The target was a DUF1858 domain-containing protein from Katanobacteria, possibly a single domain of it: MKKKPFVKITKDVNLADLVFKYPDVAEVLLDYGLHCVSCIASGFDTLGIGAKMHGMSDSEIDEMMGRVNEFIEYGE

The starting binder was an antibody Fv: VH: EVQLVESGGDLVKPGGSLKLSCAASGFTSDYDLMSWVRQTPDKRLEWVATITSNSSSTYYPDTVKGRFTISRDNAKNTLYLQMSSLKSEDTAMYYCTRLGDSGDVPIMGMEYWGQGTSVTVSS VL: NIMMTQSPSSLAVSAGEKVTMNCKSSQSLLNERKGKYVLAWYQQKPGQSPKLLIYWASNRYSGVPDRFTGSGSGTDFTLTISSVQTEDLAVYYCHQLYSFPPQTFGGGTKLEIK

A model of the two together, with the target as the first chain:
Amino acid sequence: MKKKPFVKITKDVNLADLVFKYPDVAEVLLDYGLHCVSCIASGFDTLGIGAKMHGMSDSEIDEMMGRVNEFIEYGE
Amino acid sequence: EVQLVESGGDLVKPGGSLKLSCAASGFTSDYDLMSWVRQTPDKRLEWVATITSNSSSTYYPDTVKGRFTISRDNAKNTLYLQMSSLKSEDTAMYYCTRLGDSGDVPIMGMEYWGQGTSVTVSS
Amino acid sequence: NIMMTQSPSSLAVSAGEKVTMNCKSSQSLLNERKGKYVLAWYQQKPGQSPKLLIYWASNRYSGVPDRFTGSGSGTDFTLTISSVQTEDLAVYYCHQLYSFPPQTFGGGTKLEIK
């Protein structure tokens, strides 16, 4: 696995922009029950808001953000 | 102990401006959502604005979009509502609210409400 | 926009009676991840702010007496008070947090005690 320089993704990232830039992140989100189209259709435009409004706890969101950043940093 | 205390309500003329404040205490969360909800004289509740914990997103209904601005100062634990171009239909009791997250259990509801501050828009 | 319709708009009962009030949404409030409906109920006593009673359609908030029961599925939701007490004099509101903008409240049901 190869480390890439990047700015860490925060919970405040626009969800559509995230999955456009990193399409395979959608599979990480699916592991948490987040369907990108469903979150956007419900009016939640950031990953953090979408996760919260889908009933994720703060600790689950923190874990998911860790996995998203790990995937982006090391996955290719 | 969680407390929300609103202030800044007043009598204003149509077209005027007013800034409401909400002093918040007793909570720290990276994922909290704070909102303003108003209660009109007929007792109906209307959501007015929501802001994320770091102000990354703000949300408004069409009825106030472009006229009202929600903001927060986390260093002061204070939520604000800047209102401009006020109309008679903006007359209401304005409540500061916070979405619940008790004990890392997601509560999908307004767990905390302030006492309200009264805004009257009248000639 | 999701419309929330409450019925009846008001009712009066004697203490000890069972009360049922209804809330209907214009679309499903089902959160697929949790398998539950994103609907809350609030109680507002005279001169007070609203208080959370029920979340996730059927979960009682901490400190809420057992006589309060939330139920329902799909688009039809019910708040039941099994034996009304005099302190239950209030307006009751349902609220959807399934989607926004906007978040929406029902018009309220006013409960009076004879």

The site ran from a target helix carrying I49, K52, M53 and H54, through the G55–S57 loop, into an acidic helix bearing D58, E60 and D62. Loop residues K11, D12, F44 and D45 completed it. Numbering is sequential along each chain; antibody residues are marked heavy or light, and unmarked residues are the target's. All structures and effects on binding are a prediction model's presumably sensible guesses, and none was measured.

The first design, heavy G103Y/P106N in CDR-H3, outperformed the start in silico and became the running best. Where glycine had made no steady contact, tyrosine lay against D58, S59 and D62, paired its backbone with the first two and hydrogen-bonded to the third. Asparagine kept proline's contacts with G55 and M56 and added hydrogen bonds to the K52 and M56 backbone, which proline cannot donate. Either substitution could have driven the gain.

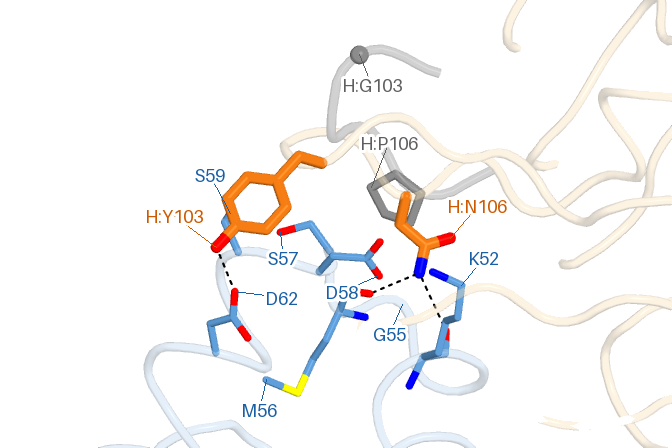
Heavy G103Y/P106N beside K52, G55–S59 and D62, with old side chains gray, new ones orange and target residues blue. In every panel, a dashed line is a polar contact in that particular model; some don't hold up in repeat predictions, and the text doesn't count them.

With heavy T52N in CDR-H2, the modelled interface improved, and the substitution was kept. Threonine had no consistent contact in the running best, whereas asparagine rested against I49. That packing presumably outweighed the loss of the contacts between heavy S56 and D12.

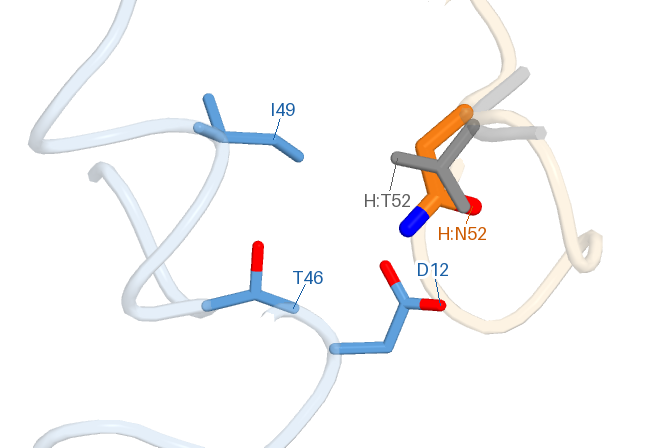
Heavy T52N with D12, T46 and I49.

Heavy N52I/Y103D with light N31G was predicted to bind far more weakly. Isoleucine reached both F44 and I49, but aspartate gave up tyrosine's packing and put a negative charge near D58. In CDR-L1, glycine lost the hydrogen bond to the M53 backbone and the contact with H54. Repulsion and lost contacts probably compounded each other.

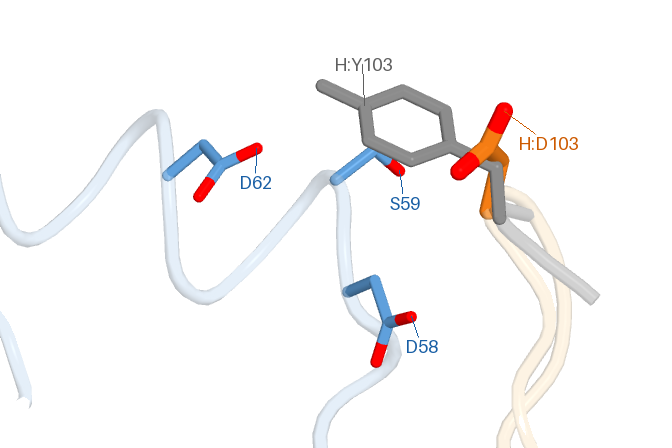
Heavy Y103D with D58, S59 and D62.

Combining heavy S29M/G100F with light S99G made the modelled interface deteriorate sharply. The three small residues had only grazed D58, K52 and F44, respectively. The variant could not be placed reliably on the target, so its contacts offer no explanation.

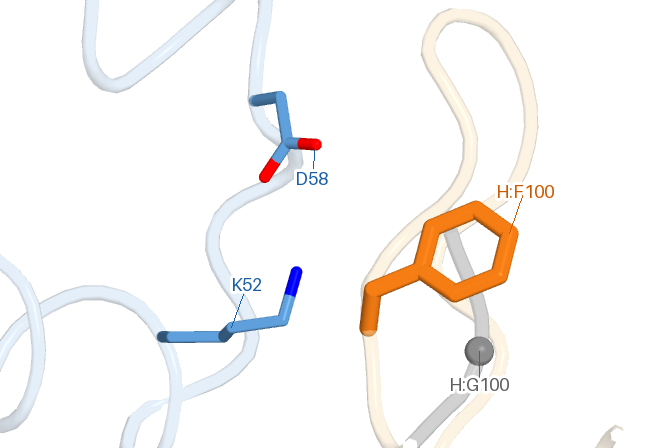
Heavy G100F, overlaid on the earlier pose, near K52 and D58.

Heavy T58I left predicted binding essentially unchanged and was not kept. Neither side chain at this CDR-H2 position steadily engaged the target.

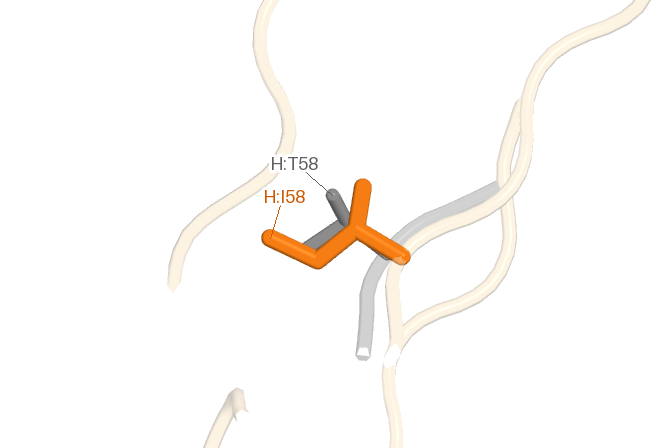
Heavy T58I, with no target residue close enough to draw.

Heavy N106M was predicted to destabilize the complex. Methionine lay against K52 and G55, but its side chain could not replace the amide's hydrogen bonds to the K52 and M56 backbone. As a lone substitution, it suggests that this end of the target helix prefers a hydrogen-bond donor to hydrophobic bulk.

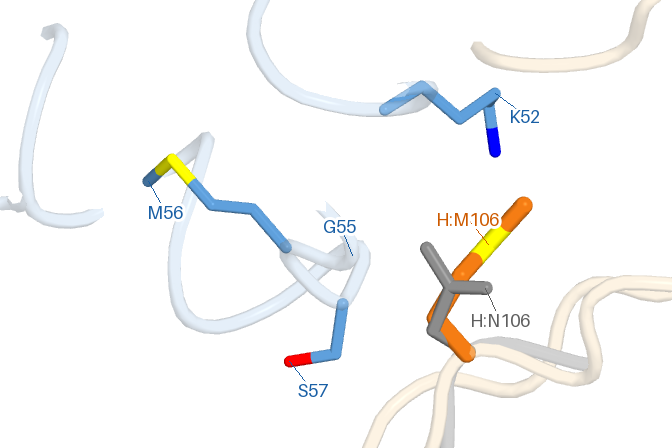
Heavy N106M with K52 and G55–S57.

Heavy Y103D/M108L with light R33Y underperformed in silico. Aspartate again sat near the like charge of D58, while leucine preserved methionine's contact with M53. The light-chain tyrosine touched only Y32, giving up arginine's salt bridge to E60, its hydrogen bond to the Y32 backbone and its wider packing. Light K34 picked up E60, apparently without making up the difference.

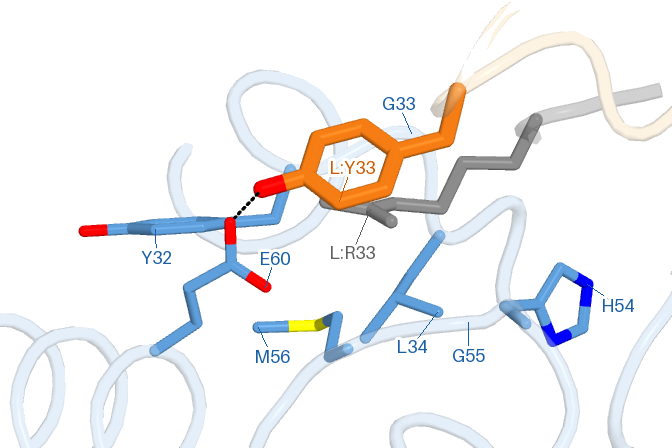
Light R33Y with Y32, G33, H54, M56 and E60.

The design carrying heavy L33D/S57Y was predicted to bind worse. In CDR-H1, aspartate replaced leucine against I49, plausibly a poor setting for a charge. In CDR-H2, tyrosine exchanged serine's hydrogen bond to D45 for one to N14 and leaned on D45 and T46. Nearby, heavy N52 lost I49 and heavy N54 lost its bond to D12. The cost cannot be assigned to either substitution.

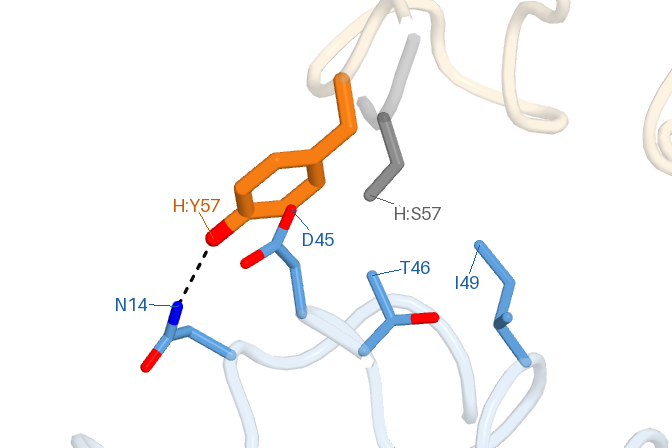
Heavy S57Y with N14, D45, T46 and I49.

On its own, light R33I was predicted to bind more weakly. Isoleucine still touched G33 and H54 but lost M56, the E60 salt bridge and the bond to the Y32 backbone. Neighbouring light N31 also let go of M53 and H54. Arginine's reach and charge seem to suit this edge of the site.

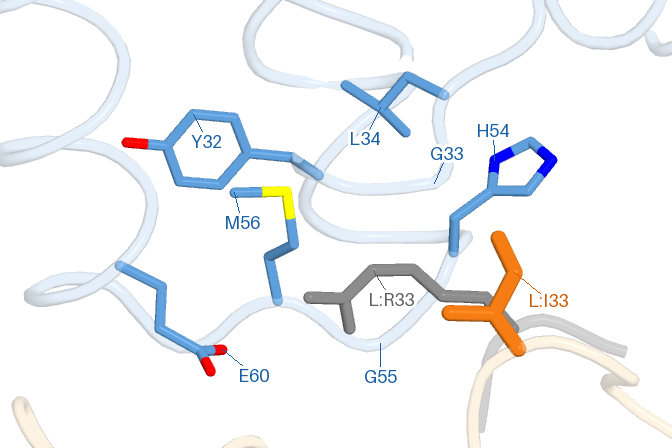
Light R33I with Y32, G33, H54, M56 and E60.

Heavy S53D/M108L/G109A was predicted to stabilize the complex and became the running best. In CDR-H2, aspartate turned serine's hydrogen bond with K11 into a salt bridge, although it also lay near D12. Leucine kept the M53 contact, and alanine, like glycine, made no steady one. The salt bridge is the most visible explanation, but the CDR-H3 pair may have helped shape that loop.

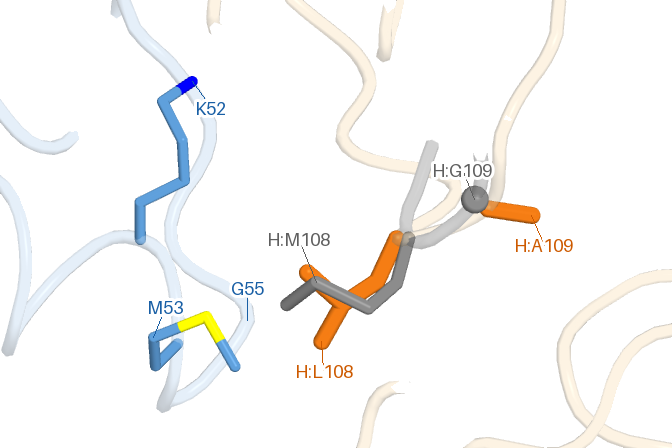
Heavy M108L/G109A with K52, M53 and G55.

The modelled interface deteriorated with heavy D53Q/Y103L. Neutral glutamine lost the salt bridge and merely brushed K11. Leucine made hydrogen bonds through its backbone to S57 and S59, but lacked tyrosine's packing and its bonds to D58 and D62. Both losses may have mattered.

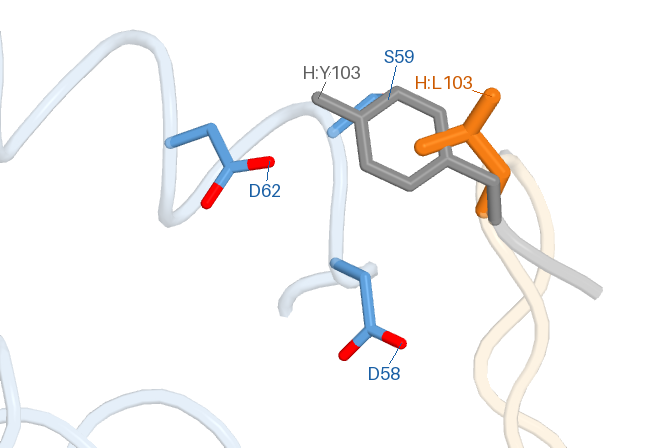
Heavy Y103L with D58, S59 and D62.

Heavy N106V/L108R with light F100G underperformed in silico by a wide margin. No dependable pose emerged, so only the old contacts can guide interpretation. The design removed the amide that bonded to the K52 and M56 backbone, along with two hydrophobic side chains covering M53.

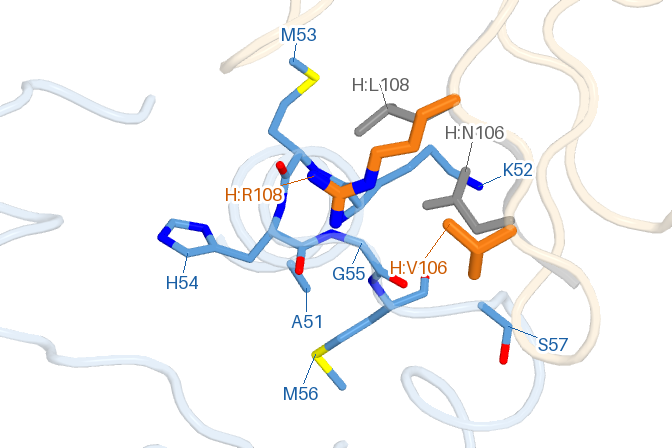
Heavy N106V/L108R, overlaid on the earlier pose, beside A51–S57.

In CDR-H2, heavy D53P/N54L/Y59I was predicted to bind worse. Proline abandoned the K11 salt bridge, and leucine offered D12 a nonpolar surface in place of a hydrogen bond. Isoleucine reached F44, whereas tyrosine had only skimmed D45 and I49, but this apparently did not repay the polar losses.

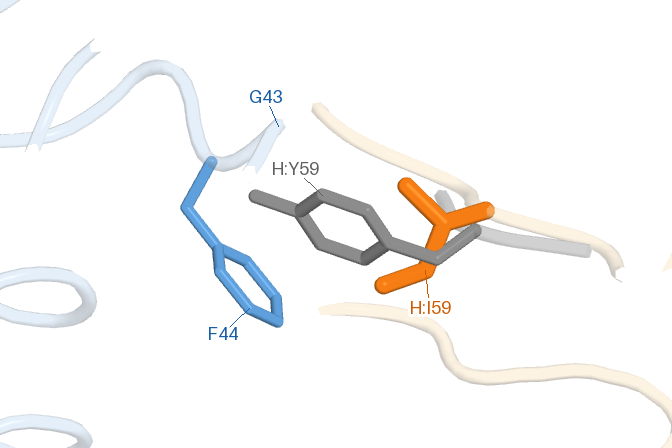
Heavy Y59I near G43 and F44, with the old binder overlaid on the new pose.

Pairing heavy Y103D with light R33Y was predicted to destabilize the complex. This time the light-chain tyrosine lay against Y32, H54 and M56 and hydrogen-bonded to E60, while light K34 took over the salt bridge. Even so, the bond to the Y32 backbone was gone, and the heavy-chain aspartate again traded packing for likely repulsion from D58.

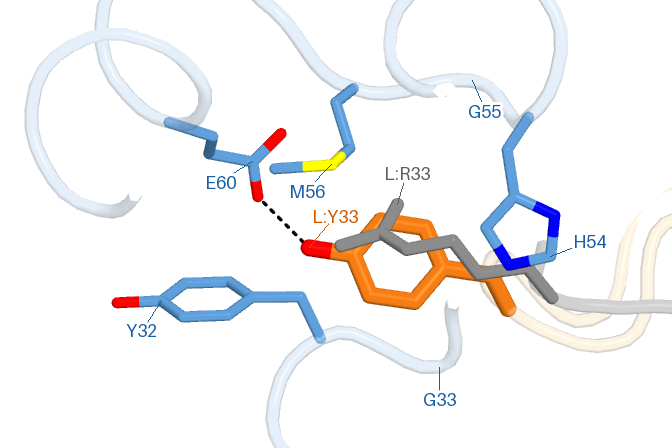
Light R33Y with Y32, H54, M56 and E60.

Heavy N54S/L99D/Y103M was predicted to bind more tightly, and all three substitutions were carried forward. Serine preserved the hydrogen bond to D12. In CDR-H3, aspartate formed a salt bridge with K52, which leucine had simply rested against. Methionine lost D62 but kept the packing against D58 and the backbone pairing with D58 and S59. The new charge pair is a plausible source of the gain, though it was not tested alone.

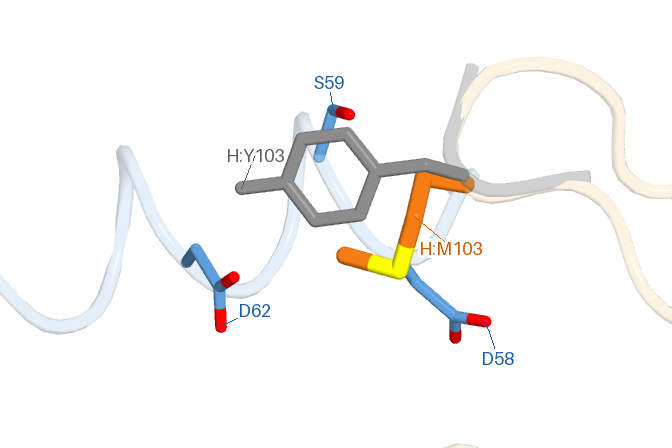
Heavy Y103M with D58, S59 and D62.

Heavy D30Q/M103Y performed about the same in silico, so the running best stood. Glutamine just reached D58 from a CDR-H1 position that had no steady contact. Tyrosine recovered its packing and hydrogen bond with D62, and the flat outcome suggests those contacts were dispensable here.

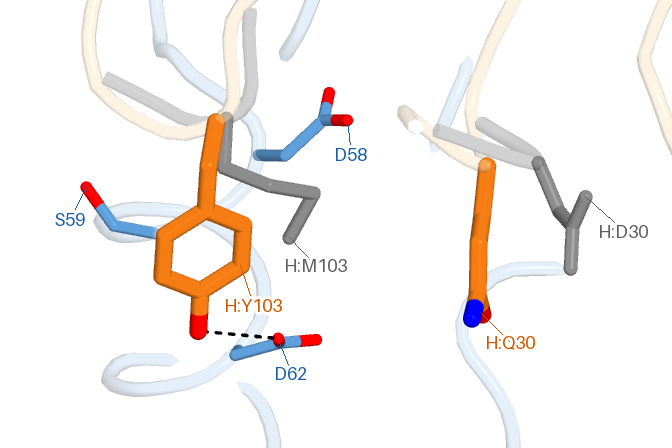
Heavy D30Q/M103Y with D58, S59 and D62.

Heavy S54Y/N106D was predicted to bind much worse. Tyrosine replaced the hydrogen bond to D12 with simple packing. Aspartate, nearly the same shape as asparagine, still touched G55 and M56 but lost the bonds to the K52 and M56 backbone. That fits a need for a donor there, although the tyrosine may share the blame.

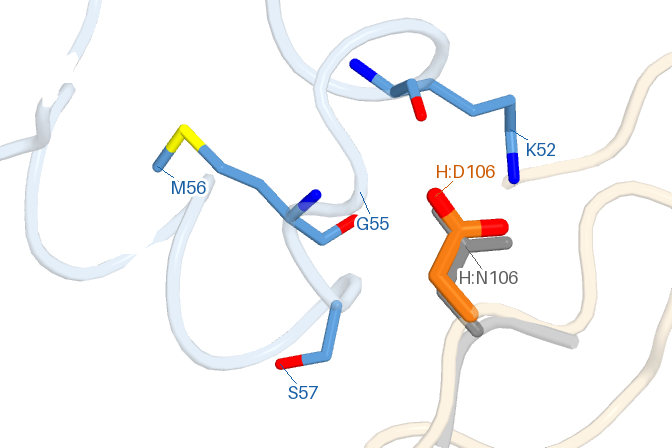
Heavy N106D with K52 and G55–S57.

Heavy L33E with light K34L underperformed the running best in silico. Glutamate kept leucine's contact with K52, added a salt bridge to it and touched I49. However, heavy D99 lost its own bridge to K52, as though the two acids competed for one lysine. In CDR-L1, leucine gave up the G55 contact and scarcely reached H54.

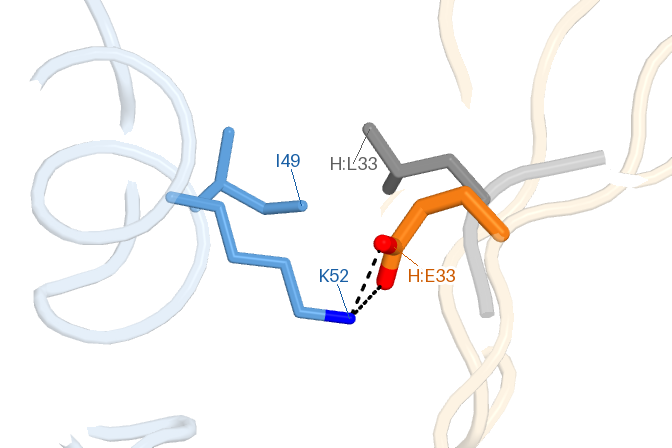
Heavy L33E with I49 and K52.

The best design overall carried heavy T52N/S53D/N54S/L99D/G103M/P106N/M108L/G109A on an unchanged light chain. It had a confidently modelled interface and was predicted to bind far better than the start.

Its sequence was: VH: EVQLVESGGDLVKPGGSLKLSCAASGFTSDYDLMSWVRQTPDKRLEWVATINDSSSSTYYPDTVKGRFTISRDNAKNTLYLQMSSLKSEDTAMYYCTRDGDSMDVNILAMEYWGQGTSVTVSS VL: NIMMTQSPSSLAVSAGEKVTMNCKSSQSLLNERKGKYVLAWYQQKPGQSPKLLIYWASNRYSGVPDRFTGSGSGTDFTLTISSVQTEDLAVYYCHQLYSFPPQTFGGGTKLEIK

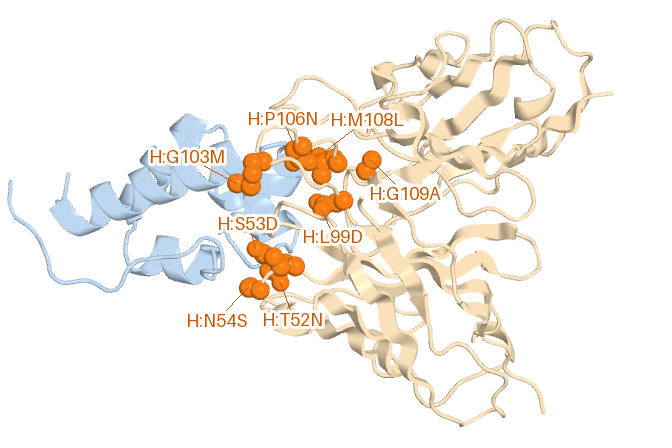
The whole final complex, with the target pale blue, the binder pale orange and side chains that differ from the start as orange spheres.

For this target, the predictions favor a binder that satisfies the backbone around K52–S59 and complements the surrounding charges. Single substitutions give the firmest support to three choices: asparagine at heavy 106 to bond to the K52 and M56 backbone, arginine at light 33 to reach E60 and Y32, and asparagine at heavy 52 against I49.

Less directly, the combined designs favor one acid for each target lysine, heavy D53 for K11 and heavy D99 for K52, and a small polar residue at heavy 54 for D12. At heavy 103 they favor methionine or tyrosine, both of which packed against D58 and paired with its backbone. Hydrophobic cover for M53 came from heavy L108, light L97 and light F100.

The predictions argue against an acid at heavy 103 beside D58, a second acid competing for K52, a side chain that cannot donate hydrogen bonds at heavy 106 and, more tentatively, stripping the cover from M53.